The target was biotin--[biotin carboxyl-carrier protein] ligase from Alphaproteobacteria.

Target sequence: MSSAPVLPDGWRLVALESVGSTNDEAARLADDGATEGTVVWAREQTGGRGRRGRRWASPVGNLYTSTILRPDCPAARAAELGFVSALAVADIVPAGRTVRVKWPNDVLVDGGKVAGILLESAIAQTGVVQHVIAGIGINVGFAPELPEMRYPGAALGGSVETTLEKFTAALAARLAEWRRDGFAAVRAHWLAKAGPLGAEVDVKLGEELVRGRFGGVDHEGALLLETASGPRRIVSGELLGRAA

Starting minibinder: REKPFRIKLIFGFGGDYHGFSLERLRKAREQLRENIGDMTIEQLENILKAFLRQAIFIFSSHPDDDDEEYREIRKELEEIIREIREAIAKKKRQ

The two are predicted to dock like this:
Amino acid sequence: MSSAPVLPDGWRLVALESVGSTNDEAARLADDGATEGTVVWAREQTGGRGRRGRRWASPVGNLYTSTILRPDCPAARAAELGFVSALAVADIVPAGRTVRVKWPNDVLVDGGKVAGILLESAIAQTGVVQHVIAGIGINVGFAPELPEMRYPGAALGGSVETTLEKFTAALAARLAEWRRDGFAAVRAHWLAKAGPLGAEVDVKLGEELVRGRFGGVDHEGALLLETASGPRRIVSGELLGRAA
Amino acid sequence: REKPFRIKLIFGFGGDYHGFSLERLRKAREQLRENIGDMTIEQLENILKAFLRQAIFIFSSHPDDDDEEYREIRKELEEIIREIREAIAKKKRQ
């Protein structure tokens, strides 16, 4: 590797050997006024909280990145960027691999989870998004073994640097699509990569298991299920109606 | 430097965001309580929608396990949503 990774026009790279969390560093930079397209990239992350008090680490070999976005939209729309981010990950999967997205933001390659997506948004009193930190971890060199994963892991292969270049380009393109065409276009592209309508799915909501057939997602990104007791829209109201 | 009212929301799956979510939710709740009386119904409704979307992502994305922090995050988020709804109802009665 003899040259710095190439990012989209107007985007800039903050490359680090190690950091506690790329999301925290990106948030600090955003609070200090860094503009959209500032990409924090670390070769490893040392922060993290494991189960039973053990620490996690994000060892060298995978892509750990956080991008500052400034969508200037109502707070409710910030969650739409999770779908945008998942599509951007799906876009960079090499030819010959099977890619699927699973609600809400899982990206599966050949049946294994290839990425972790963590969005953090800062919302003003007006209810408008000040920024979103789009934290993306992509399995490149290896798939971590994490306890209690819903799926096995998968890795893309290739180099972290090339993956960074491809991902930031895809993210910029999908963000532009979202701004231009709204969530309807993002939803359509996402559904085209999701499993077929009518497929059996289980959704875990706290201690409740909701079983049904995949009915897609609605215009707000909520999951639609056809259950034995009729159609169900998975939203927080239904989550809050359950006892502990 | 003046720090404006800001609520941090987390949407996502994968990675270790439990500690971030709970601490940030508690800070968001404190900020909300300090400002809720001055917020309009429209502002409160916008914030409510954001927290409802966050709940969908958090609860639907995590595997069910006995992690007490997940249960605390759920409880904290439910209380935030309840408080916003009560504030909206109170302002509509005025």

All structures and outcomes here are model predictions, and none has been checked by experiment.

## Trial 1: F13L, F20H, D67S

Binder Phe13 lay in a loop against target Asp106 and Lys113, while binder Phe20 had no steady partner and binder Asp67 only grazed target Arg51. Together, F13L, F20H and D67S were computed to be roughly neutral, leaving the starting design as the current lead. None of the new residues held a target contact, suggesting that the ring at position 13 contributed little.

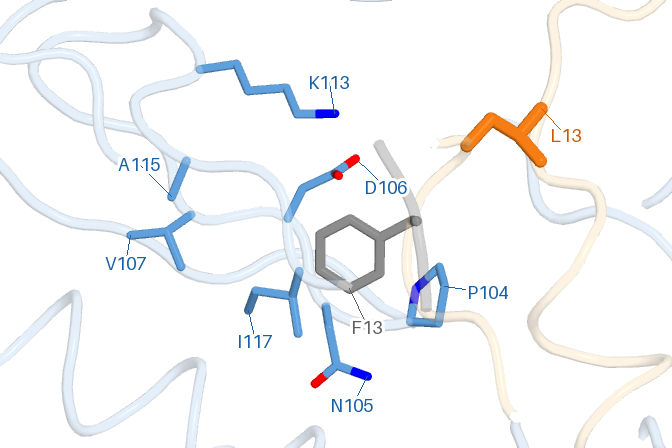
F13L, with the old side chain in gray, the new one in orange, and target residues including Asp106 and Lys113 in blue. In every panel, a dashed line is a polar contact in that particular model; some don't hold up in repeat predictions, and the text doesn't count them.

## Trial 2: F13H

F13H placed a polar ring at the same site beside target Asp106 and Lys113. Predicted binding hardly changed, and the edit was dropped. Binder His13 exchanged the old packing for a backbone hydrogen bond with target Ile117, perhaps an even trade.

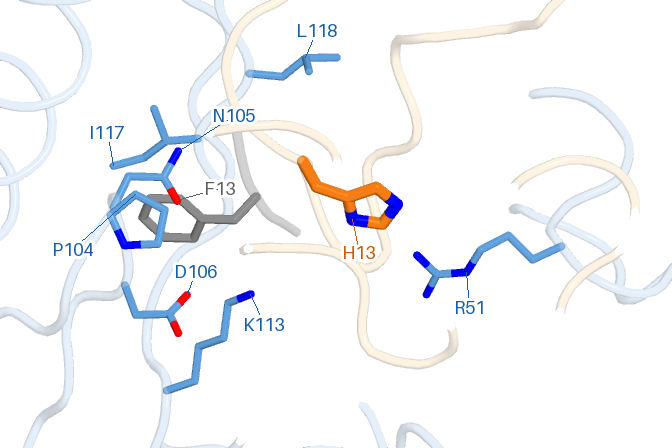
F13H near target Asp106, Lys113 and Ile117.

## Trial 3: F57G

F57G removed a ring in the binder's second helix that rested against target Phe83 and Pro104. It was predicted to destabilize the complex severely, and the binder could no longer be placed reliably. Glycine probably left this hydrophobic patch uncovered and may also have weakened the helix.

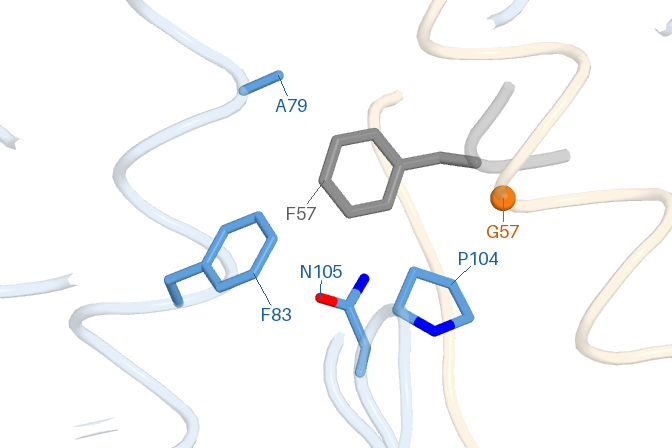
F57G near target Ala79, Phe83 and Pro104.

## Trial 4: F5Q, L9V, F13H

Binder Phe5 lay along target Ala124 and Gln125, while Leu9, on the binder's strand, paired its backbone with target Ser121 and touched target Ile123. Combining F5Q and L9V with F13H gave a poorer predicted binder. Val9 kept leucine's contacts, but Gln5 only brushed the target. Since F13H alone was neutral, reduced packing at position 5 or 9 was the likelier cause.

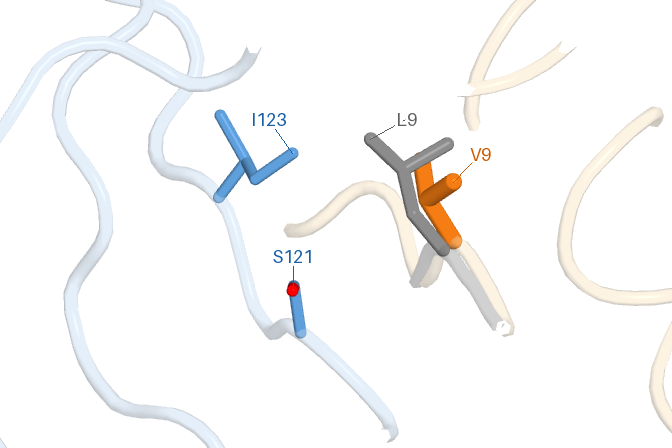
L9V beside target Ser121 and Ile123.

## Trial 5: K8R

K8R replaced a strand lysine that scarcely reached target Ala27 and Ser121. The edit was computed to be favorable, and this design became the current lead. Binder Arg8 formed a salt bridge with target Asp31, leaned on target Ala122 and hydrogen-bonded to target His131. The charge was unchanged, so arginine's longer reach and broad hydrogen-bonding group probably made the difference.

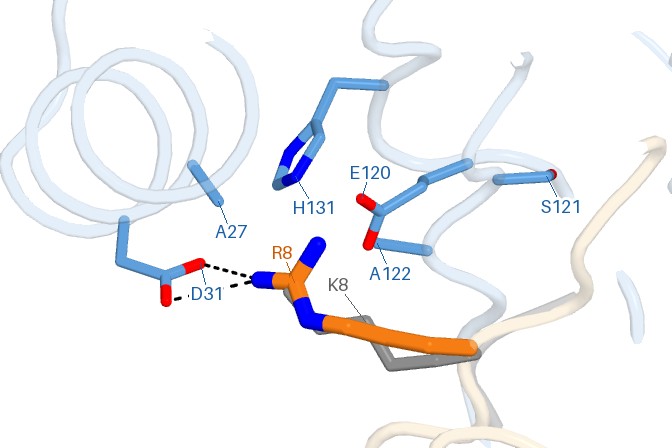
K8R among target Asp31, Ala122 and His131.

## Trial 6: I10M, R24K, E69D

Binder Ile10 touched target Glu120, Arg24 in the binder's first helix formed salt bridges with target Asp24 and Glu120, and Glu69 in its third helix skimmed target Gly50 to Arg52. I10M, R24K and E69D together were predicted to destabilize the complex.

The binder shifted: its Met10 met target Leu118, its Lys24 bridged only to target Asp24, and its Asp69 had no steady partner. Binder Arg8 also lost target Ala122 and His131. These losses may explain the result, though no single edit could be blamed.

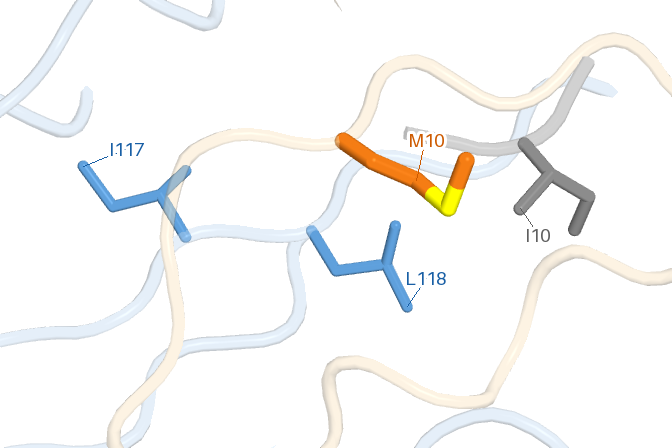
I10M near target Ile117 and Leu118, with the old binder overlaid on the new pose.

## Trial 7: D64E

D64E lengthened a binder loop residue that had no lasting target contact. The result was a better predicted binder and became the current lead. Binder Glu64 lay against target Arg150 and hydrogen-bonded through its backbone to target Arg51, while binder Phe59 gained target Leu205, Ile234 and Val235. The extra methylene may have helped the acidic loop settle against these basic residues.

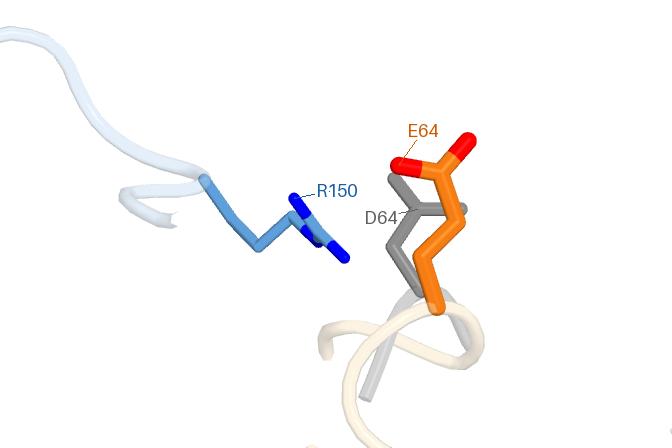
D64E beside target Arg150.

## Trial 8: I7W, F11M, S61L

Binder strand residues Ile7 and Phe11 made backbone hydrogen bonds with target Ile123 and Leu119, respectively, and binder Ser61 bonded to the backbone of target Trp103. The combination of I7W, F11M and S61L was computed to be highly unfavorable. No reliable binding arrangement emerged, so contacts could not identify the cause.

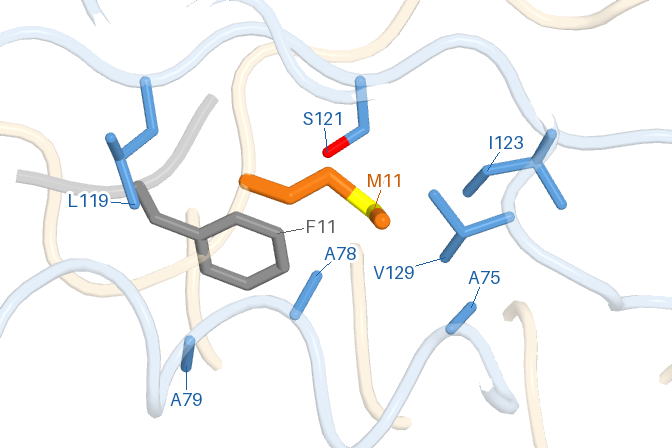
F11M near target Ala78, Ala79, Leu119 and Ile123.

## Trial 9: F11M

F11M alone replaced the ring nestled against target Ala78, Ala79 and Leu119. It made a far poorer predicted binder. Binder Met11 kept the backbone bond but lost target Ala78, and the binder moved. A flexible chain apparently could not fill this site as the flat ring did, despite being hydrophobic.

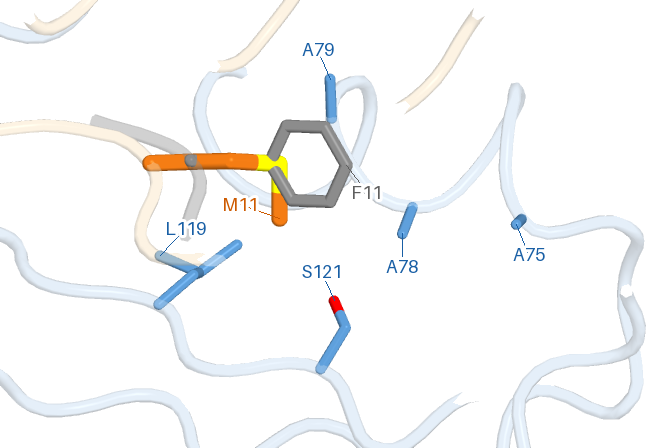
F11M against target Ala78, Ala79 and Leu119.

## Trial 10: F11Q

F11Q put an amide into the same nonpolar site. This was predicted to destabilize the complex, though less than methionine had. Binder Gln11 retained the backbone bond to target Leu119, but its packing shrank to target Ala79 alone. Both replacements preserved that strand pairing, which pointed to the ring's size and shape as the missing ingredient.

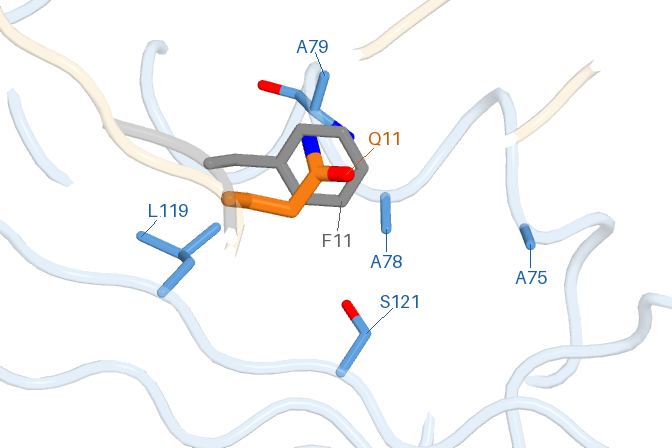
F11Q against target Ala78, Ala79 and Leu119.

## Trial 11: R6Q, F13N, K75E

Binder Arg6 formed a salt bridge with target Asp31 and contacted target Ala122 and Gln130. Binder Phe13 now only grazed target Pro104 and Asn105, and binder Lys75 had no steady partner. R6Q, F13N and K75E together were predicted to stabilize the complex, and all three entered the current lead.

Binder Asn13 made hydrogen bonds with target Asn105, Asp106, Lys113 and Ile117, and neighboring Gly14 also paired with that isoleucine's backbone. Binder Gln6 gave up only the salt bridge, while Glu75 stayed off the target. A small amide fitting this polar site was a plausible explanation, but F13N was never tried alone.

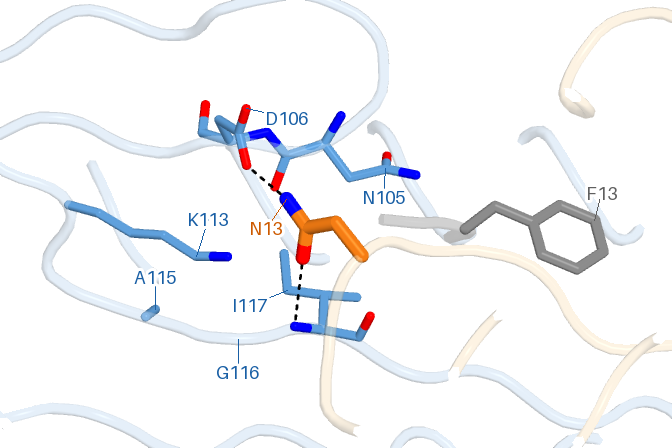
F13N among target Asn105, Asp106, Lys113 and Ile117.

## Trial 12: S60E

S60E changed a binder loop serine that shared a backbone hydrogen bond with target Lys204 and also touched target Leu205. It was computed to be strongly unfavorable. Despite the complementary charge, binder Glu60 hardly reached that lysine, and binder Asn13 lost target Asn105. The close backbone approach probably needed a small side chain.

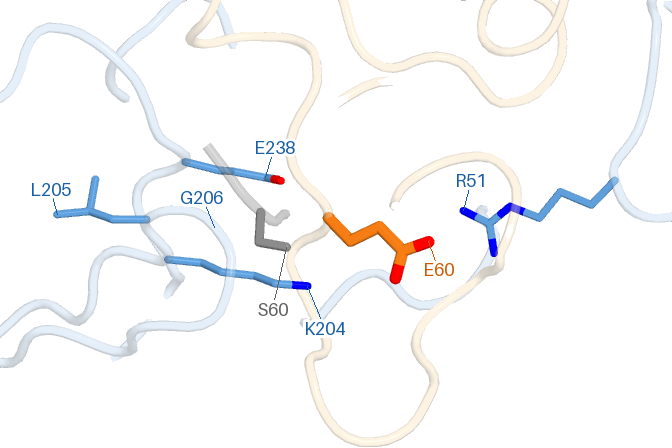
S60E near target Lys204 and Leu205.

## Trial 13: I41V, F57R, P63A

Binder Phe57 now sat among target Ala79, Phe83, Trp103, Pro104 and Gly221. Binder Pro63 bonded through its backbone to target Lys204, and binder Ile41 had no steady target contact. I41V, F57R and P63A yielded a poorer predicted binder. Its Arg57 held only target Ala79, and its Ala63 lost the hydrogen bond. As with F57G, lost aromatic packing was a likely cost, although the other edits may have contributed.

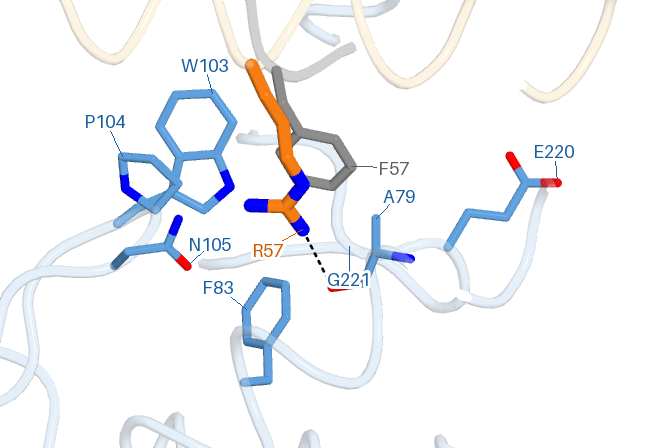
F57R among target Ala79, Phe83, Trp103 and Pro104.

## Trial 14: F5M, F11Q, Q43S

Binder Phe5 covered target Ala124 and Gln125, binder Phe11 met target Ala79 and Leu119, and binder Gln43 hydrogen-bonded to target Gln125. F5M, F11Q and Q43S were predicted to destabilize the complex greatly. In the shifted binder, Met5 kept only target Gln125, Gln11 lost its packing against target Leu119, and Ser43 touched target Thr126 instead. F11Q had been unfavorable alone, and the other edits may have compounded it.

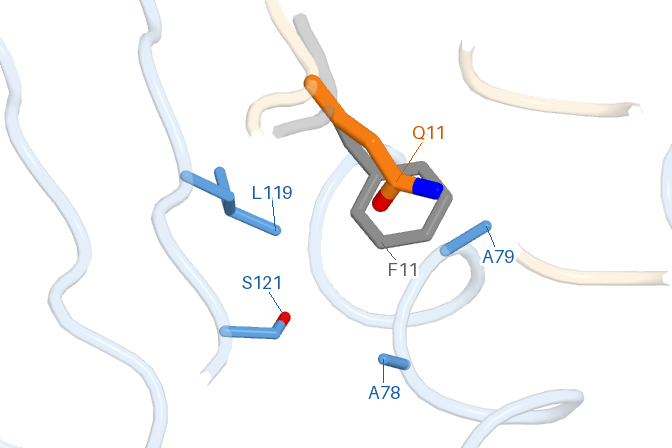
F11Q near target Ala79 and Leu119.

## Trial 15: A50L

A50L enlarged a residue in the binder's second helix that faced target Ala75. A much poorer predicted binder resulted. Its Leu50 still touched that alanine, but the pose changed and binder Asn13 lost hydrogen bonds to the backbones of target Asn105 and Ile117. There was probably too little room for leucine.

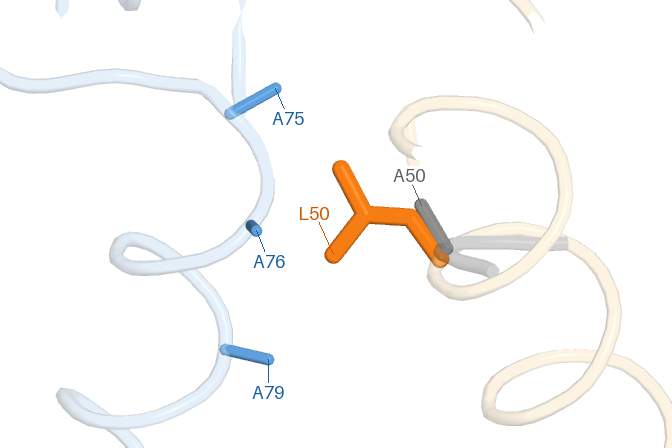
A50L near target Ala75, Ala76 and Ala79, with the old binder overlaid on the new pose.

## Trial 16: I10V

I10V trimmed a binder strand residue lying against target Leu118 and Glu120. The computed effect was negligible, and the edit was not kept. Binder Val10 retained target Leu118, suggesting that a smaller branched side chain sufficed.

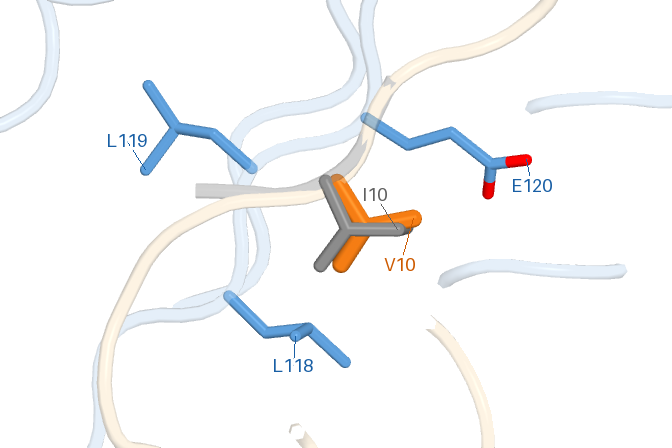
I10V beside target Leu118 and Glu120.

## The final design

The best design carried R6Q, K8R, F13N, D64E and K75E. It was a far better predicted binder than the start, with a confidently modelled interface.

Final sequence: REKPFQIRLIFGNGGDYHGFSLERLRKAREQLRENIGDMTIEQLENILKAFLRQAIFIFSSHPEDDDEEYREIREELEEIIREIREAIAKKKRQ

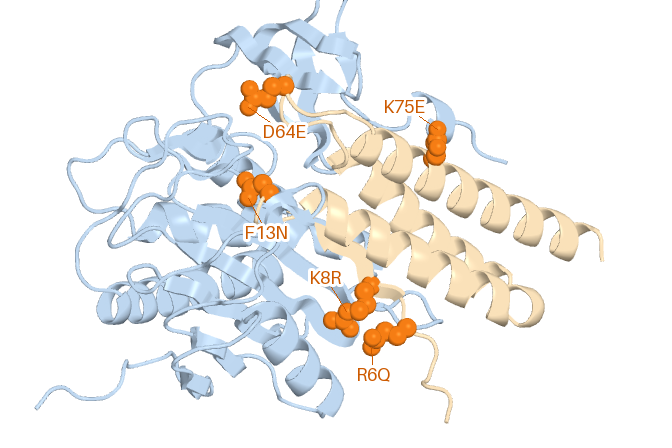
The final complex, with the target in pale blue, the binder in pale orange and the changed side chains as orange spheres.

## What this target wants

The predictions favored a binder strand paired with target Leu119 to Ile123, with phenylalanines at binder positions 11 and 57 covering the hydrophobic surface around target Ala79. They preferred arginine at position 8, reaching target Asp31 and His131, and accepted isoleucine or valine at 10. Asparagine at 13 supplied a hydrogen-bond network, though its benefit was seen only alongside R6Q and K75E. Glutamate was preferred to aspartate at 64, although its direct contacts did not persist in the final model.

The predictions argued against replacing either of those phenylalanines, even with methionine at 11, and against putting larger side chains at binder Ala50 or Ser60, where small residues appeared to let the two proteins sit close together.